Reading nanobody mutations against dihydroneopterin aldolase

The target is 7,8-dihydroneopterin aldolase from Pseudomonadota, an enzyme of folate synthesis. The site is a mostly helical surface where methionines lie among polar and acidic side chains, with a loop histidine alongside.

Target sequence: MQKSNLTPLKLANAAKSLRHVFVNDLIIDGHIGIYDHEKEKAQKIKISVDLAVEESEHPLQDDINNVLCYEAIVNNIETMVHSGHIHLVETLAENIAQMNLQDARVATVRVRVEKLEAFSNTASVGVEIERSRKL

Starting nanobody: EVQLVESGGGLVQPGGSLTLSCAASGFTFETQLMAWYRQAPGKKRELVAGIINGRFLLYADSVKGRFTISRDNAKNSVYLQMNSLRAEDTAVYYCAALTVDTRRRIWYDYWGQGTLVTVSS

Co-folded model of the target and the binder:
């Protein structure tokens, strides 16, 4: 069994009051690729997003305005894929990261984008990136 | 029903500017994308600029720094400010909207009829 060298994602950090928010394994049919035949057939793409989010300072937290909306994150990703703008998994990952970082509460985002049908003898191929807010 | 009406196209010299407008009405489902696409003769349609969820701006690499997309919710209109125009910007420009039926997860796209932009000496 091959071992991978993974750096732990610093998504939850008590010293910085960070909370982990995530979307795991979103499956979307999308047209990814630059070849003409890829424009005619959608392929399954799997997307995972992990956010390190600054915790609210409010004492009572059952207020929709204080919570990152998981549905909005999913809908925005789906819209980006359906826009037809993006031909590379790397570009899709970068755009998803930048979109989430527009929320000032998001300190760090990790995005993983996988093509599930690129090769018959692999489960997936793709990219994983991590981006952080800098001031 | 859903109507997207573009205006503002025309003939302009290289280095010039134009503002395209799109008046939008009639949506029954949540609008996730308002965008400008363009199609030059003999080329495929391409995204120029878009606004996802009223907040996130997308730009084609070829127009970054020259074009700006914006929205005026009071007028229910979307604009494309085009500066430093070049001959390769010559195309029919289409306003587009992408909506979603969130319960069924079904996506619908809507298109205007297009407005011609010609950049020529």
């Amino acid at each position: 069994m091959q071992k991978s060298n993974l750096t732990p994602l610093k998504l939850a950090n008590a010293a910085k009051s960070l909370r982990h928010v995530f979307v795991n394994d979103l499956i979307i049919d999308g047209h990814i690729g630059i070849y003409d035949h890829e424009k005619e057939k959608a392929q399954k793409i799997k997307i995972s997003v992990d956010l390190a989010v600054e915790e609210s300072e409010h004492p009572l937290q059952d207020d929709i305005n204080n919570v990152l909306c998981y549905e909005a994150i999913v809908n925005n990703i789906e819209t980006m894929v359906h826009s037809g703008h993006i031909h590379l998994v790397e570009t899709l990952a970068e755009n998803i990261a930048q979109m989430n970082l527009q929320d000032a509460r998001v300190a760090t985002v990790r995005v993983r984008v996988e093509k599930l049908e690129a090769f018959s003898n692999t489960a997936s191929v793709g990219v994983e990136i991590e981006r952080s807010r800098k001031l | 029903e859903v109507q997207l009406v573009e205006s503002g196209g025309g003939l302009v010299q290289p280095g010039g500017s134009l503002t395209l407008s799109c008046a939008a009405s009639g949506f029954t489902f949540e609008t996730q994308l308002m965008a400008w696409y363009r199609q030059a003769p003999g080329k495929k349609r391409e995204l120029v600029a878009g606004i996802i969820n009223g907040r996130f701006l997308l730009y084609a690499d070829s127009v970054k720094g020259r074009f700006t997309i914006s929205r005026d919710n009071a007028k229910n209109s979307v604009y494309l400010q085009m500066n430093s125009l070049r001959a390769e910007d010559t195309a029919v420009y289409y306003c587009a909207a992408l909506t979603v039926d969130t319960r069924r997860r079904i996506w619908y796209d809507y298109w205007g009829q297009g407005t011609l932009v010609t950049v020529s000496s």

Every structure and binding outcome here comes from computation, with nothing measured. Numbering runs sequentially along each chain, without an antibody scheme. Mutations are always in the binder, and each mutant is compared with its parent, the best design so far.

Mutant 1 puts isoleucine in place of Leu98, a CDR3 residue resting against target His82. Would you expect this to help the binder engage?

Result: Yes, it is predicted to help, and this mutant becomes the parent. Ile98 still meets His82. Binder Asp109 gains a hydrogen bond to that histidine and binder Asn53 reaches target Asn76, while binder Leu33 leaves target Ser83. Branching nearer the backbone may subtly reseat the loops.

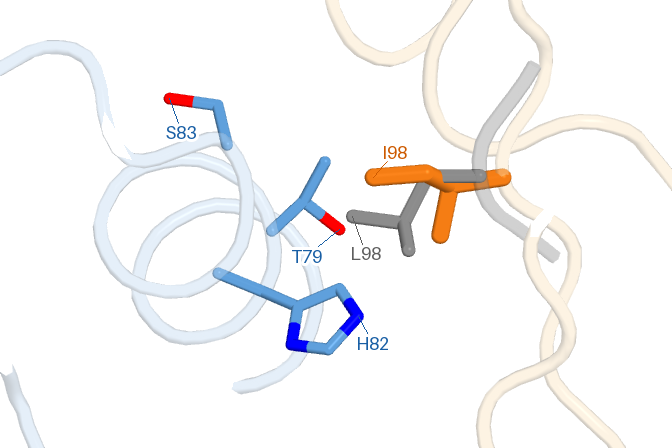
Isoleucine in place of Leu98, with the old side chain gray, the new one orange, and target Thr79, His82 and Ser83 blue. Throughout, dashed lines are the polar contacts of just the one model drawn; the text goes by what most predictions agree on, which may be fewer bonds.

Mutant 2 has proline in place of Phe56 and asparagine in place of Leu58, both in CDR2. Phe56 covers target Met80, Asn95, Gln98, Met99 and Gln102; Leu58 grazes target Ser83, His85 and Asn95. Would this be a gain or a loss for binding?

Result: A large predicted loss. The binder can no longer be placed reliably. Uncovering the methionines and constraining the backbone with proline are plausible causes, though Asn58 may contribute.

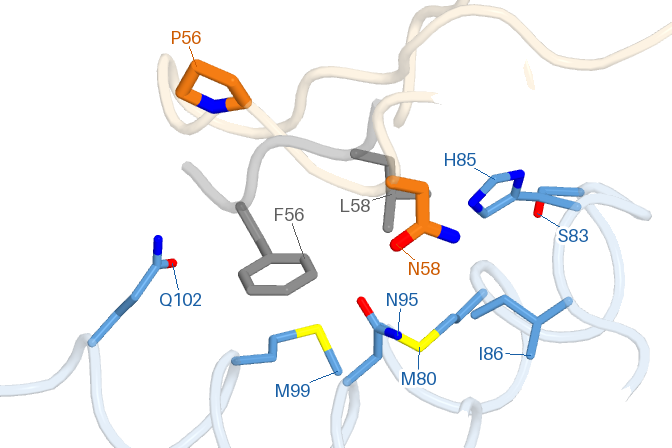
Proline in place of Phe56 and asparagine in place of Leu58, overlaid on the parent's pose near target Met80, His85 and Met99.

Mutant 3 has proline in place of Glu30, a CDR1 residue without a lasting contact, and glycine in place of Arg55, which brushes target Gln102 and Asp103 from CDR2. Claim: it binds better than the parent. Agree or disagree?

Result: Agree, modelled binding improves, and both mutations carry forward. Binder Gln32 now hydrogen-bonds to target Asn76, binder Asn53 trades its earlier Asn76 contacts for a backbone hydrogen bond, and binder Leu58 settles against target His85. Proline's stiffness or glycine's freedom may favor a better loop shape.

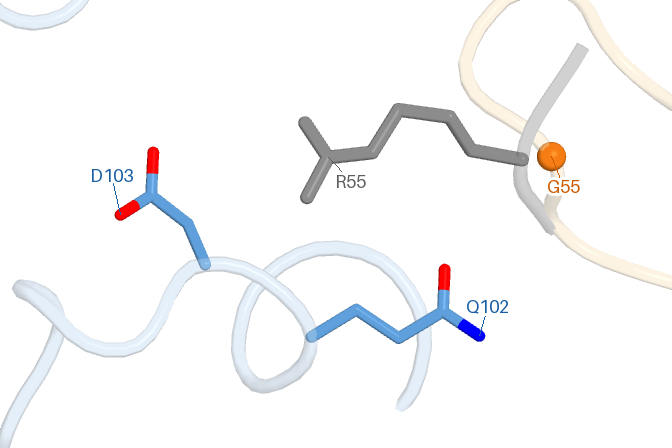
Glycine in place of Arg55, with target Gln102 and Asp103.

Mutant 4 has tyrosine in place of Gly55, which skims target Gln102, and glutamine in place of Trp107, whose CDR3 ring lies against target Glu78 and His82. Judge this mutant: does binding drop?

Result: Yes, predicted binding drops sharply, and no dependable complex emerges. Losing the ring at 107 is a likely cause, but tyrosine could also strain CDR2.

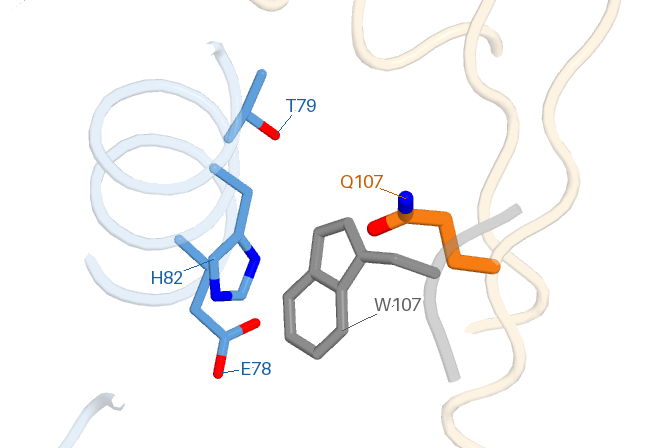
Glutamine in place of Trp107, with target Glu78, Thr79 and His82.

Mutant 5 has leucine in place of Gly55, beside target Gln102, and threonine in place of Tyr59, which makes a backbone hydrogen bond from CDR2 to target His85. Is binding preserved, improved or reduced?

Result: Reduced, by prediction. Both positions keep their contacts, but binder Asn53 now leans on target Asn76 without its backbone hydrogen bond. Glycine may permit a turn that supports this bond, although neither mutation is tested alone.

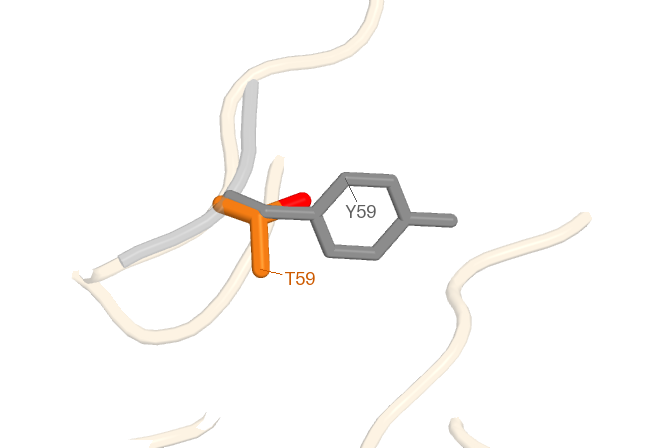
Threonine in place of Tyr59, with no target residue near enough to draw.

Mutant 6 restores leucine in place of Ile98, which in this parent only grazes target His82. Would you expect this to help engagement?

Result: No, computed engagement seems unaffected, so Ile98 stays. Leucine sits more fully against His82, while binder Gln32 loses its hydrogen bond to target Asn76. The two effects may cancel.

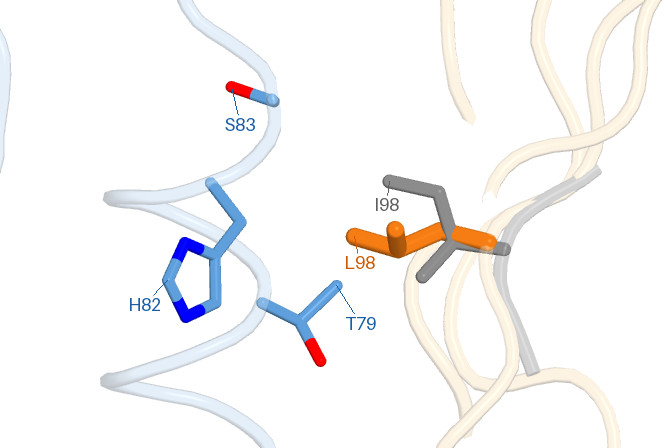
Leucine in place of Ile98, with target Thr79, His82 and Ser83.

Mutant 7 has phenylalanine in place of Ile52 and tyrosine in place of Phe56. In CDR2, Ile52 touches target Asn76 and shares target Met80 and Met99 with Phe56. Would this be a gain or a loss?

Result: Neither one is predicted, and the parent stays. Phe52 adds target Thr79, while Tyr56 keeps the ring's contacts and hydrogen-bonds to target Asn95. Packing grows elsewhere too, but binder Gln32, Asn53 and Tyr59 lose hydrogen bonds, perhaps offsetting the additions.

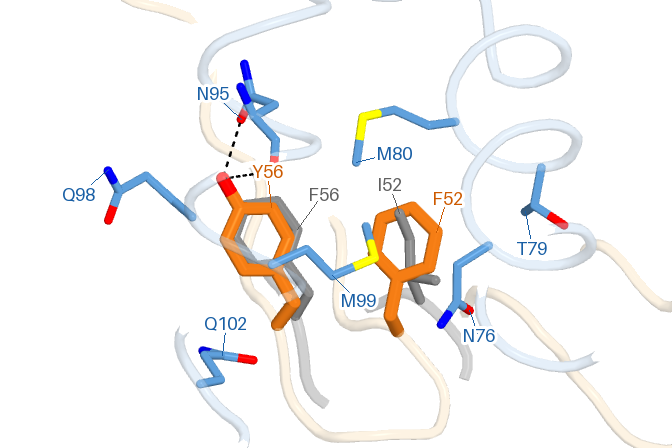
Phenylalanine in place of Ile52 and tyrosine in place of Phe56, with target Thr79, Met80, Asn95 and Met99.

Mutant 8 has leucine in place of Phe56, the ring over the target's methionines, and tyrosine in place of Leu58, which rests on target His85. Claim: it outperforms the parent. Agree or disagree?

Result: Disagree; it is expected to bind far worse. Leu56 retains only target Met99 and Gln102, Tyr58 merely brushes target His85 and Asn95, and binder Tyr59 loses its backbone hydrogen bond. Leucine seems too small for this patch, though Tyr58 may share the blame.

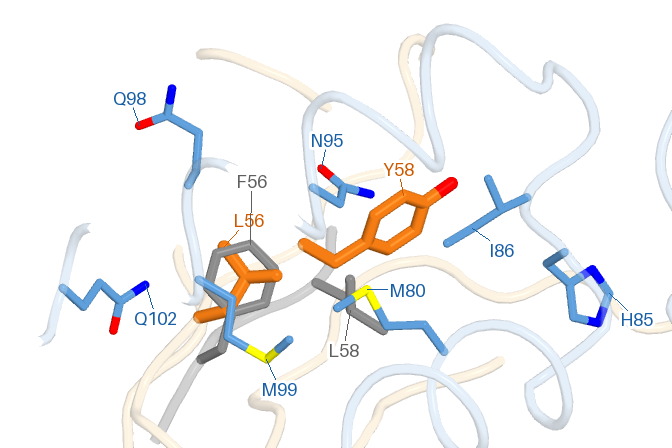
Leucine in place of Phe56 and tyrosine in place of Leu58, with target Met80, His85, Met99 and Gln102.

Mutant 9 has arginine in place of Gln32 in CDR1 and phenylalanine in place of Asp109 in CDR3. Gln32 hydrogen-bonds to target Asn76 and touches Thr79; Asp109 has no consistent partner in this parent. Judge the pair: does binding drop?

Result: No, predicted binding holds steady, and the parent stays. Arg32 lies along target Asn75 and Thr79, and Phe109 meets target His82. New packing may compensate for the lost hydrogen bond.

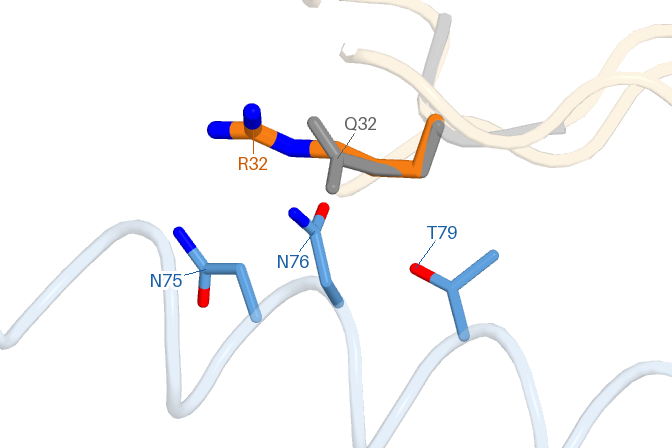
Arginine in place of Gln32, with target Asn75, Asn76 and Thr79.

Mutant 10 has leucine in place of Val100, a CDR3 residue lacking a stable contact, and histidine in place of Trp107, which lies against target Glu78 and His82. Is binding preserved, improved or reduced?

Result: Improved in the model, making this the new parent. Leu100 reaches target Asn75, and His107 keeps both of tryptophan's partners. Leucine's extra length may add useful contact, and a smaller, polar ring may suit the acidic neighborhood, but their effects cannot be separated.

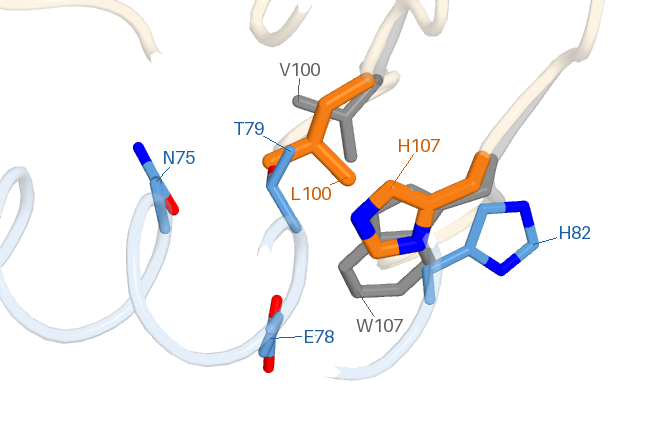
Leucine in place of Val100 and histidine in place of Trp107, with target Asn75, Glu78, Thr79 and His82.

Mutant 11 has serine in place of Thr102, which skims target Glu71 and Asn75 from CDR3, and tyrosine in place of His107, the ring against target Glu78 and His82. Would you expect these to help?

Result: No, predicted engagement is about the same, and neither is kept. Ser102 grazes only Glu71. Tyr107 hydrogen-bonds to Glu78 and the Asn75 backbone, and binder Gln32 to target Thr79. Losing the ring's contact with His82 may balance those bonds.

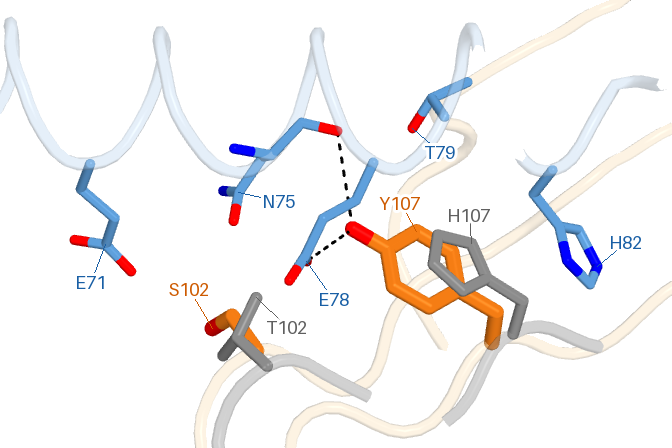
Serine in place of Thr102 and tyrosine in place of His107, with target Glu71, Asn75, Glu78 and His82.

Mutant 12 has glycine in place of Thr102, lightly touching target Glu71 and Asn75, and isoleucine in place of Asp109, which now rests against and hydrogen-bonds to target His82. A gain or a loss?

Result: Neither one, by prediction, so the parent remains. Neither new residue keeps a lasting contact, suggesting that these interactions are dispensable. An exposed hydrogen bond often adds little because water competes for it.

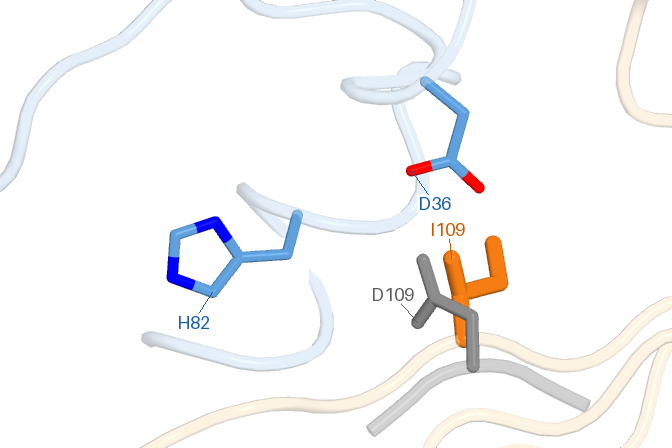
Isoleucine in place of Asp109, with target Asp36 and His82.

Mutant 13 has lysine in place of Phe56, which spans the target's methionine patch, and alanine in place of Ile98, which contacts target His82. Claim: this is a better binder than the parent. Agree or disagree?

Result: Disagree; computed binding is far worse, with no trustworthy placement. Lysine would bring a charge onto nonpolar side chains, and alanine could leave a gap beside His82.

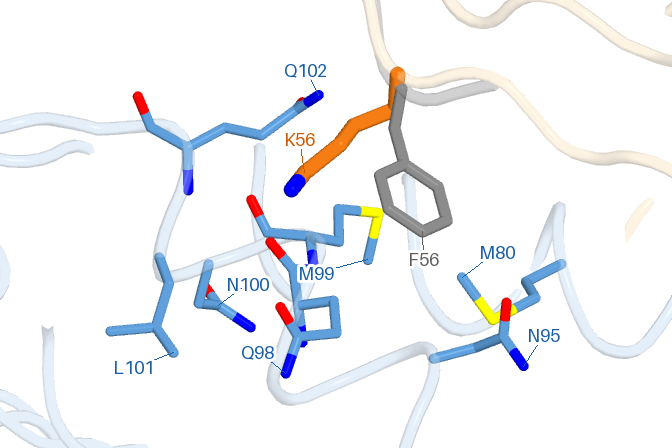
Lysine in place of Phe56, overlaid on the parent's pose near target Met80, Asn95 and Met99.

Mutant 14 puts leucine in place of Ile98, against target His82, now with binder Leu100 and His107 present. Judge this mutant: does binding drop?

Result: Yes, predicted binding drops. Leucine still meets His82, so the contacts do not explain why. The same mutation is neutral in mutant 6, suggesting that its effect depends on the surrounding residues.

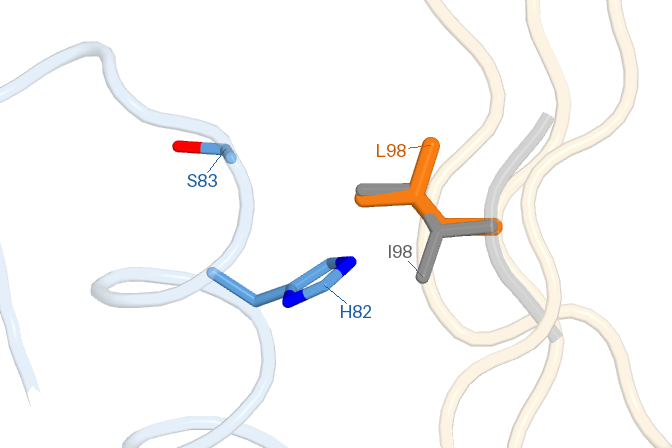
Leucine in place of Ile98, with target His82 and Ser83.

Mutant 15 has threonine in place of Ile52, which contacts target Asn76, Met80 and Met99, and lysine in place of His107, against target Glu78 and His82. Is binding preserved, improved or reduced?

Result: Greatly reduced in the prediction, which finds no convincing arrangement. Threonine offers the methionines less nonpolar surface, and lysine lacks a flat ring even though its charge complements Glu78. Either could be responsible.

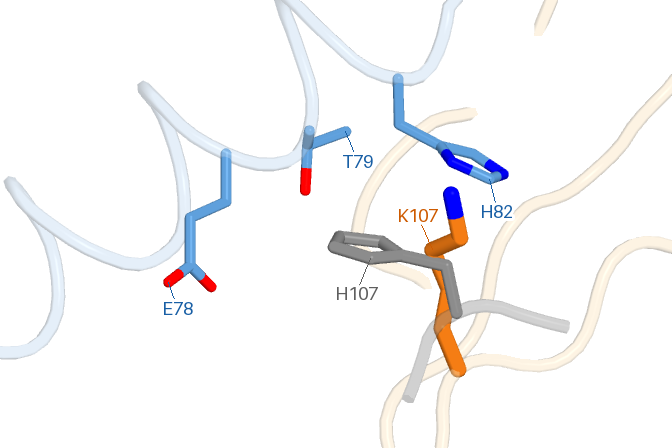
Lysine in place of His107, overlaid on the parent's pose near target Glu78, Thr79 and His82.

The best design overall is mutant 10, predicted to bind far better than the start, with a confidently modelled interface. It carries Pro30, Gly55, Ile98, Leu100 and His107.

Final sequence: EVQLVESGGGLVQPGGSLTLSCAASGFTFPTQLMAWYRQAPGKKRELVAGIINGGFLLYADSVKGRFTISRDNAKNSVYLQMNSLRAEDTAVYYCAAITLDTRRRIHYDYWGQGTLVTVSS

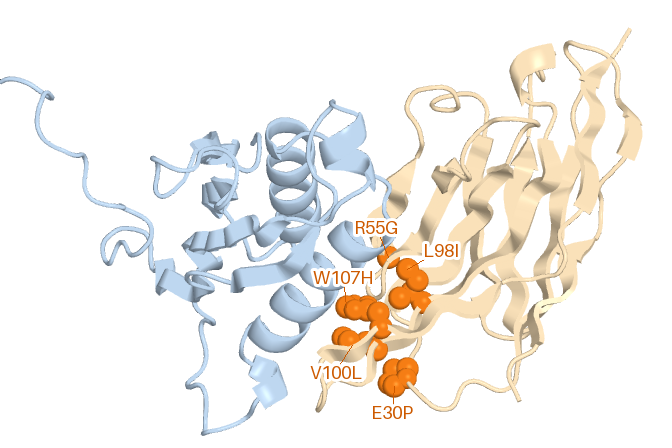
The final complex, with the target pale blue, the binder pale orange, and side chains that differ from the start as orange spheres.

For this target, the predictions favor a nonpolar side chain at binder position 52 and an aromatic ring at 56, together covering target Met80 and Met99. In CDR3 they favor a ring at 107 beside target Glu78 and His82, isoleucine at 98 against His82, and leucine at 100 reaching target Asn75. Pro30 and Gly55 are favored as a pair, while binder positions 32, 102 and 109 tolerate the changes tried. Binder Leu58 rests on target His85, and binder Arg105, never varied, forms a salt bridge with target Glu78.

The predictions argue against removing the ring at 56 or 107. Every mutant that does so fares far worse, although each also carries a second mutation. Extra hydrogen bonds bring no predicted advantage in the tyrosine mutants at these positions, where existing contacts are given up.